This walk-through follows a nanobody against a DUF86 domain-containing protein from *Methanosarcina acetivorans*.

Target, numbered sequentially along the chain: MRQEVIDKLELLEGYIAVLKDLQQYSFEEIEQNYVLRGAVERYLQISLECMLDIGEIIISMEKIKRPQSYKEIFRTLGENGILPETFARKIEPAVGFRNILVHMYAKVEVDKLYEKLQNGIEDMEDFIEYVARFLAERED

Starting nanobody, numbered the same way: EVQLVESGGGLVQAGESLRLSCAASGSTSRAYFMGWYRQPPGKQREGVAAIFRSGLAIYAESVKGRFAISKANAKNTVYLQMNSLRPEDTAVYYCKVFIGFRTYWGQGTQVTVSS

Folding the sequences together gives this model.
């Protein structure tokens, strides 16, 4: 369980590195290049899914009552001291954005995609730090 | 393409210190994640310490307060300072480096701690 979280954090670090490389492209480059747009969409999606997976593993590991939906995962982590509650509330809307990325029928506006690329990565980095601090302070 | 060179192992007495190092060559990318694992005699390999891209470190409970992991990003090098060594720390120590979405393992270095 603890090692499974560490392995997922490792993957998330890699995804963030790709997203940071993609930040160098302008709005217009992403808008006009469907390969770049696809890469941004995919890496944002799998990063968010990785964060949710980490949350589920921690909830199971800590024997916390399992929430009924993805939208409750970050809130549950905040209520149980794994994340600061203000941070958990801040990132909770990312579940809605992940749902948009997953559904092939709902097209993501390029403005929203670009905004998440430029401004959403810091939250992912903060998530890693909070989880890693939780692991560092927890007894196995 | 990527090669890991581990060093610093050996035979020491309980209470002494060793410093392990592991350098990744053959890549210009910085490692996403670096860590140390060990395999004690007759046991499965276990995690010892890991260091995140941010510099934050985590440790196995059995080594907290005695071991310290650090890195030199410019050289893709990770270190493990092992203080107050105990016979239970006897193992083959492996570095792990995650870079380019591939995992690389060192060949292992023997650490033996006698009473």
């Amino acid at each position: 369980m603890r090692q499974e979280v560490i392995d997922k954090l490792e993957l998330l670090e890699g995804y963030i590195a790709v997203l940071k490389d993609l930040q160098q492209y302008s709005f217009e480059e992403i808008e006009q290049n469907y390969v770049l747009r696809g890469a941004v969409e995919r890496y944002l999606q799998i990063s968010l899914e990785c964060m949710l997976d980490i949350g589920e593993i921690i909830i199971s590991m800590e024997k916390i009552k399992r929430p009924q939906s993805y939208k409750e995962i970050f809130r549950t982590l905040g209520e149980n001291g794994i994340l600061p509650e203000t941070f958990a509330r801040k990132i909770e809307p990312a579940v809605g954005f992940r749902n948009i990325l997953v559904h092939m029928y709902a097209k993501v506006e390029v403005d929203k995609l670009y905004e998440k690329l430029q401004n959403g990565i810091e939250d992912m980095e903060d998530f890693i730090e909070y989880v890693a601090r939780f692991l560092a302070e927890r007894e196995d | 393409e990527v090669q890991l060179v581990e060093s610093g192992g050996g035979l020491v007495q309980a209470g002494e210190s060793l410093r392990l190092s592991c350098a990744a060559s053959g890549s210009t990318s910085r490692a996403y994640f670096m860590g140390w694992y060990r395999q004690p005699p007759g046991k499965q390999r276990e995690g010892v310490a890991a260091i995140f891209r941010s510099g934050l470190a985590i440790y196995a409970e059995s080594v907290k307060g005695r071991f310290a992991i650090s890195k030199a990003n410019a050289k893709n090098t990770v270190y493990l300072q092992m203080n107050s060594l105990r016979p239970e720390d006897t193992a083959v120590y492996y570095c792990k480096v995650f870079i380019g979405f591939r995992t690389y393992w060192g060949q292992g270095t023997q650490v033996t701690v006698s009473s």

Every structure here is a computed model, and every verdict on binding was inferred from such models; nothing was measured at the bench.

### Mutant 1: F33W and F52H

The F33W, F52H mutant was set against the parent, here the starting design, and its predicted binding to the target was superior. Position 33 is in CDR1 and position 52 in CDR2. F33 had rested on the target's I6 and E10; W33 kept both, extended to L9 and A132, and formed a hydrogen bond with E13. F52 had covered L9 and A132, whereas H52 hydrogen-bonded to E13. The larger, polar-edged tryptophan probably suited this mixed surface, but the pose also shifted and the two changes came together, so neither can be credited alone. This double mutant became the parent.

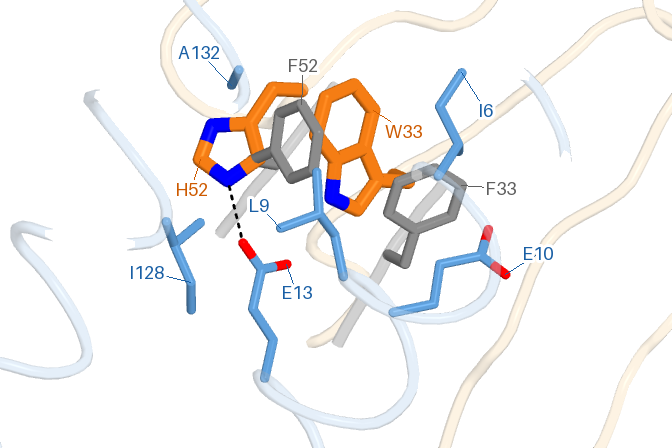
F33W and F52H in close-up, with the old side chains gray, the new ones orange and the target's residues, including L9, E10, E13 and A132, blue. Here and below, any dashes link polar atoms that lie close in one sampled model; the description keeps to bonds found in a majority of the models.

### Mutant 2: L56D

The interaction made by the L56D mutant was predicted to lose a great deal of strength against the parent. L56, in CDR2, had sat against the target's A132, a small nonpolar residue. With D56 in its place, the model gave no placement that could be trusted, so there are no new contacts to read. A likely reason is that a charged aspartate is a poor replacement for a greasy side chain beside an alanine. The parent stayed as it was.

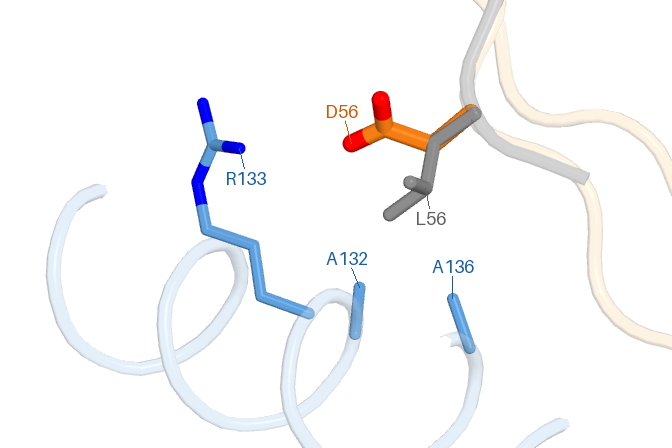
L56D laid onto the earlier design's pose, with the target's A132, R133 and A136.

### Mutant 3: I58M

The binding outcome predicted for I58M, with the parent as the point of comparison, was a plain loss. I58, also in CDR2, had nestled among the target's R2, I6, L135 and A136. M58 still touched I6 and L135 and picked up A132, but it gave up R2 and A136. Both side chains are nonpolar, so greasiness alone does not separate them; the longer, more flexible methionine may simply have fitted this patch less well than the compact isoleucine. The change was not carried forward.

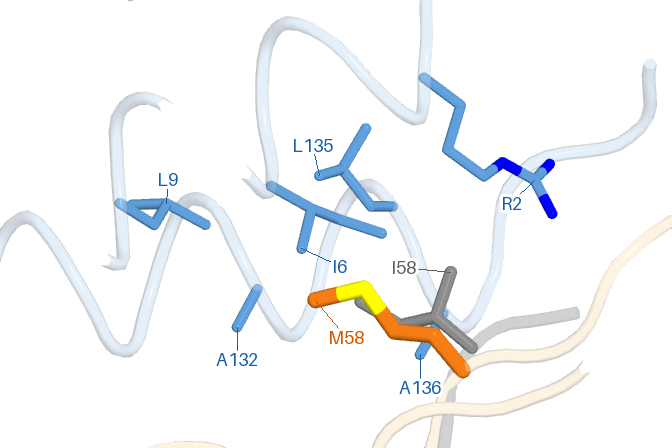
I58M in close-up, with the target's R2, I6, A132, L135 and A136 among the residues drawn.

### Mutant 4: F101Y

In the F101Y mutant, recognition of the target was predicted to be far poorer than in the parent. F101 is in CDR3, where its ring had lain against the target's G14, Y15 and V18. Y101 kept G14 and V18 but lost Y15. Tyrosine is phenylalanine with a hydroxyl added, and that extra polar group was probably unwelcome in a largely nonpolar spot. The parent kept its phenylalanine.

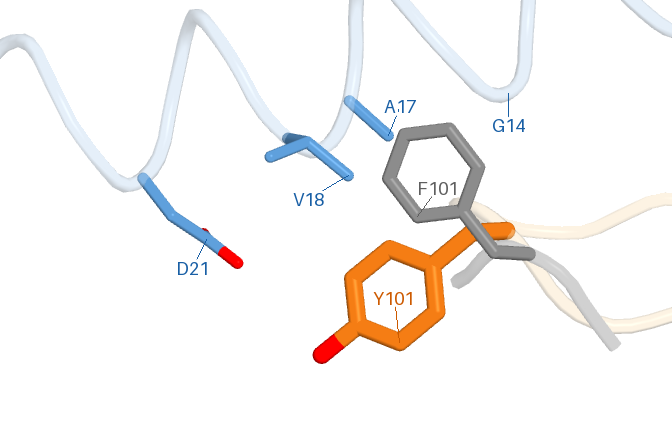
F101Y in close-up, with the old binder laid onto the new pose and the target's G14, A17, V18 and D21 drawn.

### Mutant 5: I58D

The I58D mutant was set against the parent, and its predicted binding to the target was far inferior. This change returned to the CDR2 position that had touched the target's R2, I6, L135 and A136. D58 formed a salt bridge with the target's R133, but it also came near E137, which carries the same negative charge, and the whole pose was different. The new salt bridge apparently did not make up for the lost nonpolar contacts. I58 stayed in the parent.

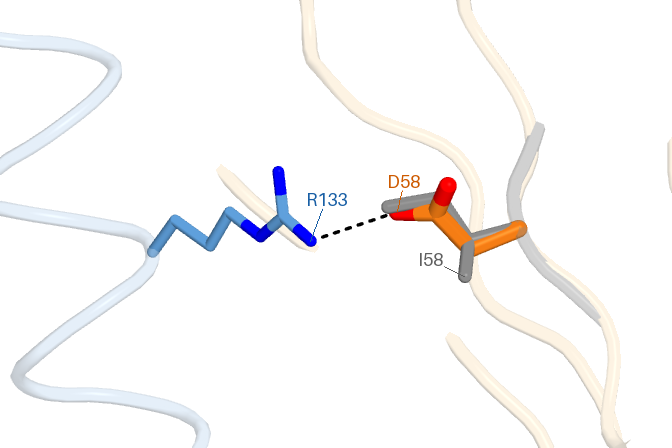
I58D in close-up, with the old binder laid onto the new pose and the target's R133 drawn.

### Mutant 6: Y32T

The interaction made by the Y32T mutant was predicted to gain strength over the parent. Y32, in CDR1, had leaned on the target's E13, and the much smaller T32 still did. The larger differences were nearby: the nanobody's R53 now formed salt bridges with the target's E13 and E125, and H52 reached I128. In exchange, W33 lost its hydrogen bond to E13, I58 let go of R2, and F98 let go of L11. Perhaps the smaller threonine left room for R53 to approach the acidic residues. The change was kept, and this mutant became the parent.

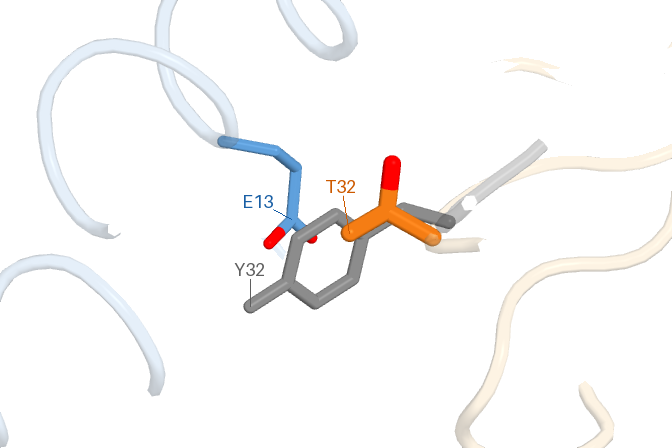
Y32T in close-up, with the target's E13.

### Mutant 7: A50P

The binding outcome predicted for A50P, with the parent as the point of comparison, was a wash. A50, at the start of CDR2, had made only slight contact with the target's M1 and I6. P50 rested more firmly on I6, and the neighboring I58 regained R2. These small additions brought no predicted benefit, which suggests that this position sits at the margin of the interface. The parent kept its alanine.

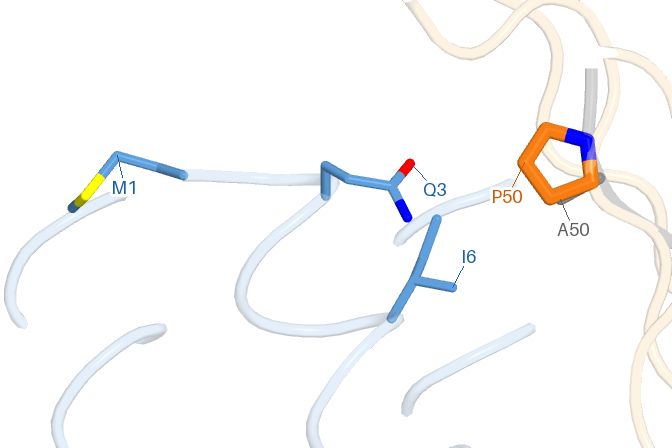
A50P in close-up, with the target's M1, Q3 and I6.

### Mutant 8: F101M

In the F101M mutant, recognition of the target was predicted to be improved over the parent. Like F101 before it, M101 lay against the target's G14, Y15 and V18. The contacts therefore do not explain the gain. They do show that this CDR3 position can be filled by a nonpolar side chain without a ring. M101 was carried forward in the new parent.

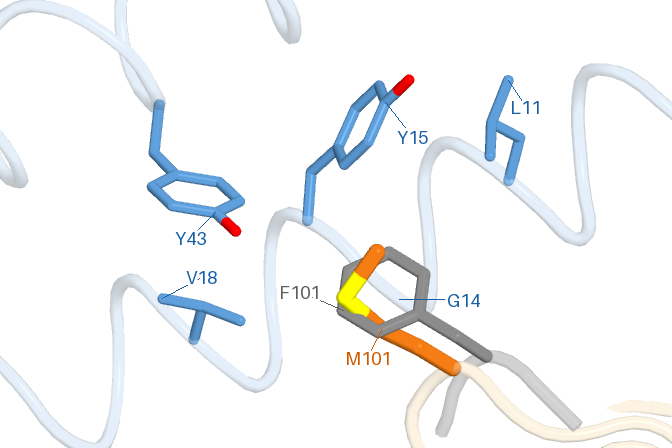
F101M in close-up, with the target's L11, G14, Y15, V18 and Y43.

### Mutant 9: Y59G

The Y59G mutant was set against the parent, and its predicted binding to the target was indistinguishable. Y59, at the end of CDR2, had made no lasting contact with the target, so removing its side chain cost little that could be seen. The backbone of G59 formed a hydrogen bond to the target's R2, while A50 touched I6 and I58 reached A132. None of this shifted the predicted outcome, and the parent was unchanged.

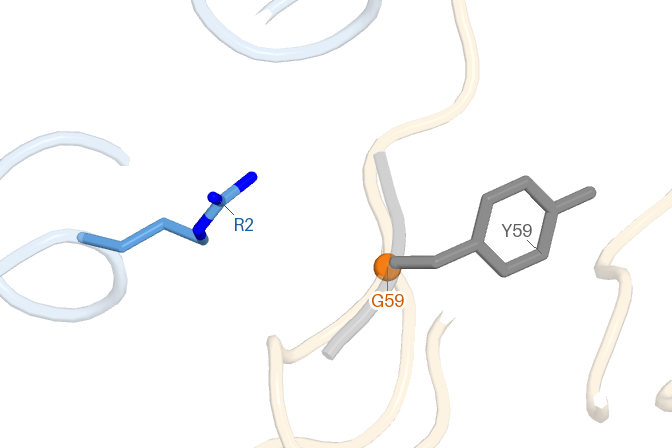
Y59G in close-up, with the target's R2.

### Mutant 10: W33I and M101A

The interaction made by the W33I, M101A mutant was predicted to lose a great deal of strength against the parent. W33 had covered the target's L9, E10 and A132 from CDR1, and M101 had covered G14, Y15 and V18 from CDR3. Neither replacement could be placed reliably. Both are smaller than what they replaced, so lost contact area is a reasonable suspect, but the pair does not show which change did the harm. Neither was kept.

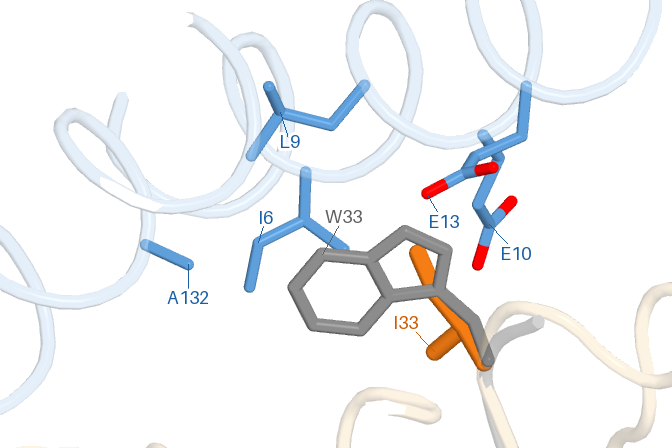
W33I laid onto the earlier design's pose, with the target's I6, L9, E10, E13 and A132.

### Mutant 11: S54M

The binding outcome predicted for S54M, with the parent as the point of comparison, was a heavy loss. S54, in CDR2, had sat against the target's E129. M54 held no lasting contact with the target at all. A long nonpolar side chain is probably a poor match for an acidic residue, where a small polar serine could settle. The parent kept S54.

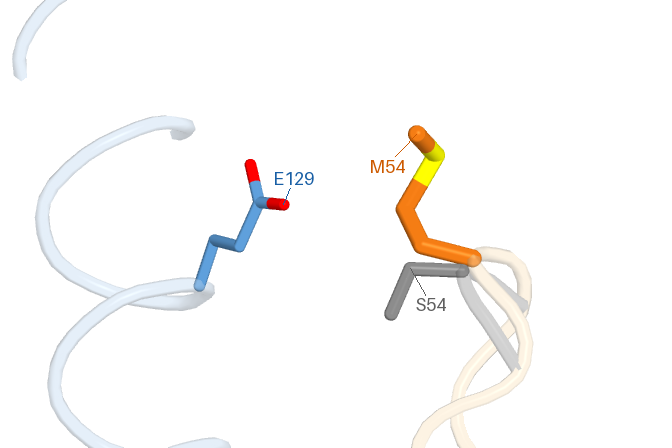
S54M in close-up, with the target's E129.

### Mutant 12: W33L and L56K

In the W33L, L56K mutant, recognition of the target was predicted to be far poorer than in the parent. W33 had lain across the target's L9, E10 and A132, and L56 against A132 and R133. Neither new side chain had a dependable position in the model. Lysine would bring positive charge toward the already positive R133, and leucine is smaller than tryptophan and has no ring. Either could have contributed, and the pair cannot separate them. The parent stood.

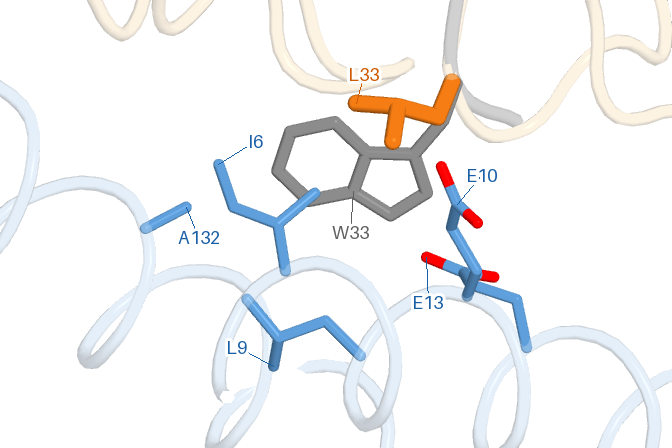
W33L laid onto the earlier design's pose, with the target's I6, L9, E10, E13 and A132.

### Mutant 13: F98Y

The F98Y mutant was set against the parent, and its predicted binding to the target was indistinguishable. F98, in CDR3, had rested on the target's E10. Y98 did the same, and its side chain added a hydrogen bond to the backbone of E10. The ring was kept and the hydroxyl was evidently tolerated, but the extra bond earned no predicted advantage. The change was not carried forward.

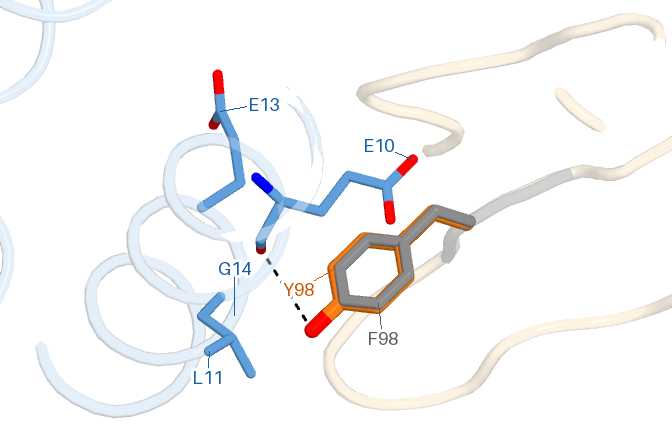
F98Y in close-up, with the target's E10, L11, E13 and G14.

### Mutant 14: F98K

The interaction made by the F98K mutant was predicted to lose a great deal of strength against the parent. K98 still lay against the target's E10, but no salt bridge was seen between these opposite charges, and the nanobody's Y37 lost its packing against Q3. The missing aromatic ring probably mattered more than the added charge. The parent kept F98.

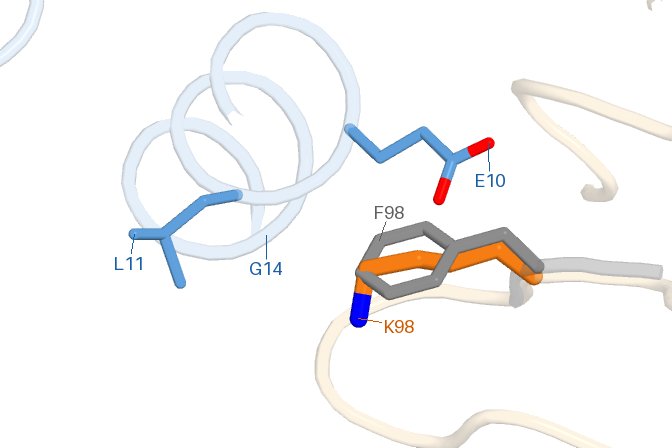
F98K in close-up, with the target's E10, L11 and G14.

### Mutant 15: H52F

The binding outcome predicted for H52F, with the parent as the point of comparison, was a heavy loss. H52 had hydrogen-bonded to the target's E13 and rested on I128. F52 restored the residue of the starting design, but in this background it had no reliable placement. Phenylalanine's side chain cannot form that hydrogen bond, which is a likely part of the cost. The parent kept its histidine.

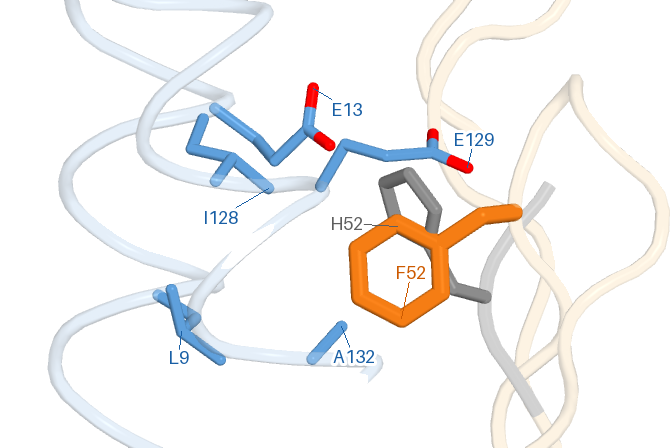
H52F in close-up, with the target's L9, E13, I128, E129 and A132.

### Mutant 16: R53K

In the R53K mutant, recognition of the target was predicted to be equal to that of the parent. R53, in CDR2, had formed a salt bridge with the target's E13, with the positively charged K20 close by. K53 bridged both E13 and E125, still near K20, and A50 touched I6. Since both side chains are positively charged, the essential feature was probably preserved. The parent was left unchanged.

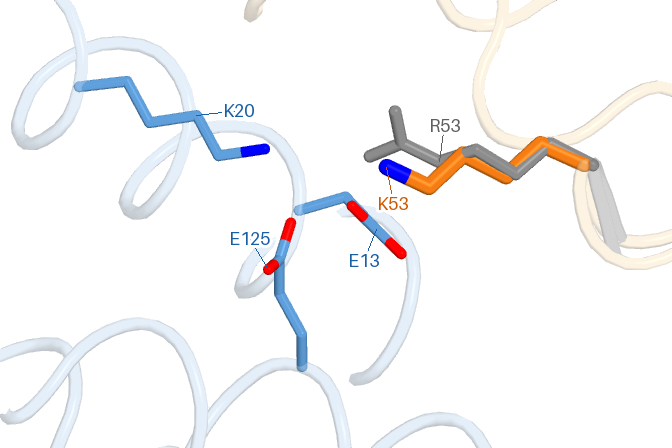
R53K in close-up, with the target's E13, K20 and E125.

### The best design

The best design was the F101M mutant, which also carried F33W, F52H and Y32T. It was predicted to bind far better than the starting nanobody.

Final nanobody: EVQLVESGGGLVQAGESLRLSCAASGSTSRATWMGWYRQPPGKQREGVAAIHRSGLAIYAESVKGRFAISKANAKNTVYLQMNSLRPEDTAVYYCKVFIGMRTYWGQGTQVTVSS

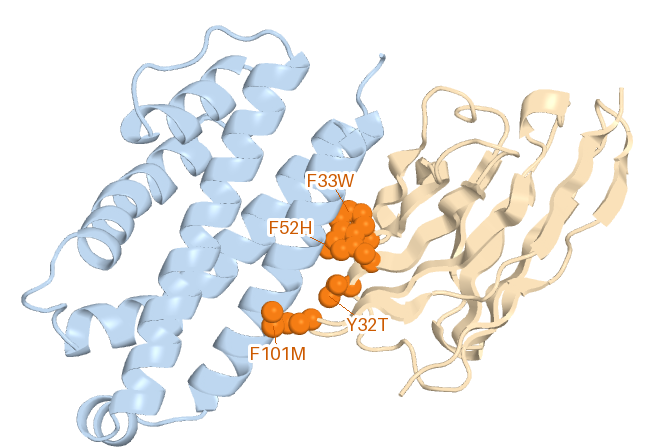
The whole final complex, with the target pale blue, the nanobody pale orange and the side chains that differ from the start shown as orange spheres.

### What this target wants from a binder

The predictions favor a binder that pairs nonpolar side chains with a few well-placed polar and charged ones. At position 58, isoleucine suits the patch around the target's I6, L135 and A136; methionine was worse and aspartate much worse. Position 56 favors leucine beside A132 and R133. Aspartate failed there by itself, while lysine was tried only alongside another change. Position 101 wants a nonpolar side chain against G14, Y15 and V18, with methionine ahead of phenylalanine and tyrosine to be avoided.

Near the acidic residues, the needs differ. Position 53 should carry a positive charge for E13, and arginine or lysine will do. Histidine at 52 is favored over phenylalanine in the final background, and serine at 54 over methionine beside E129. Position 98 needs an aromatic ring against E10, not a lysine. Threonine at 32 is preferred to tyrosine.

Tryptophan at 33 looks valuable across L9, E10 and A132, but it was only ever changed together with another residue, so its own share remains uncertain. Positions 50 and 59 tolerated change and seem to offer little leverage. The modelled contacts of Y37 with Q3, K64 with the backbone of R138, and K96 with E10 were never tested by substitution, so keeping them is the cautious choice.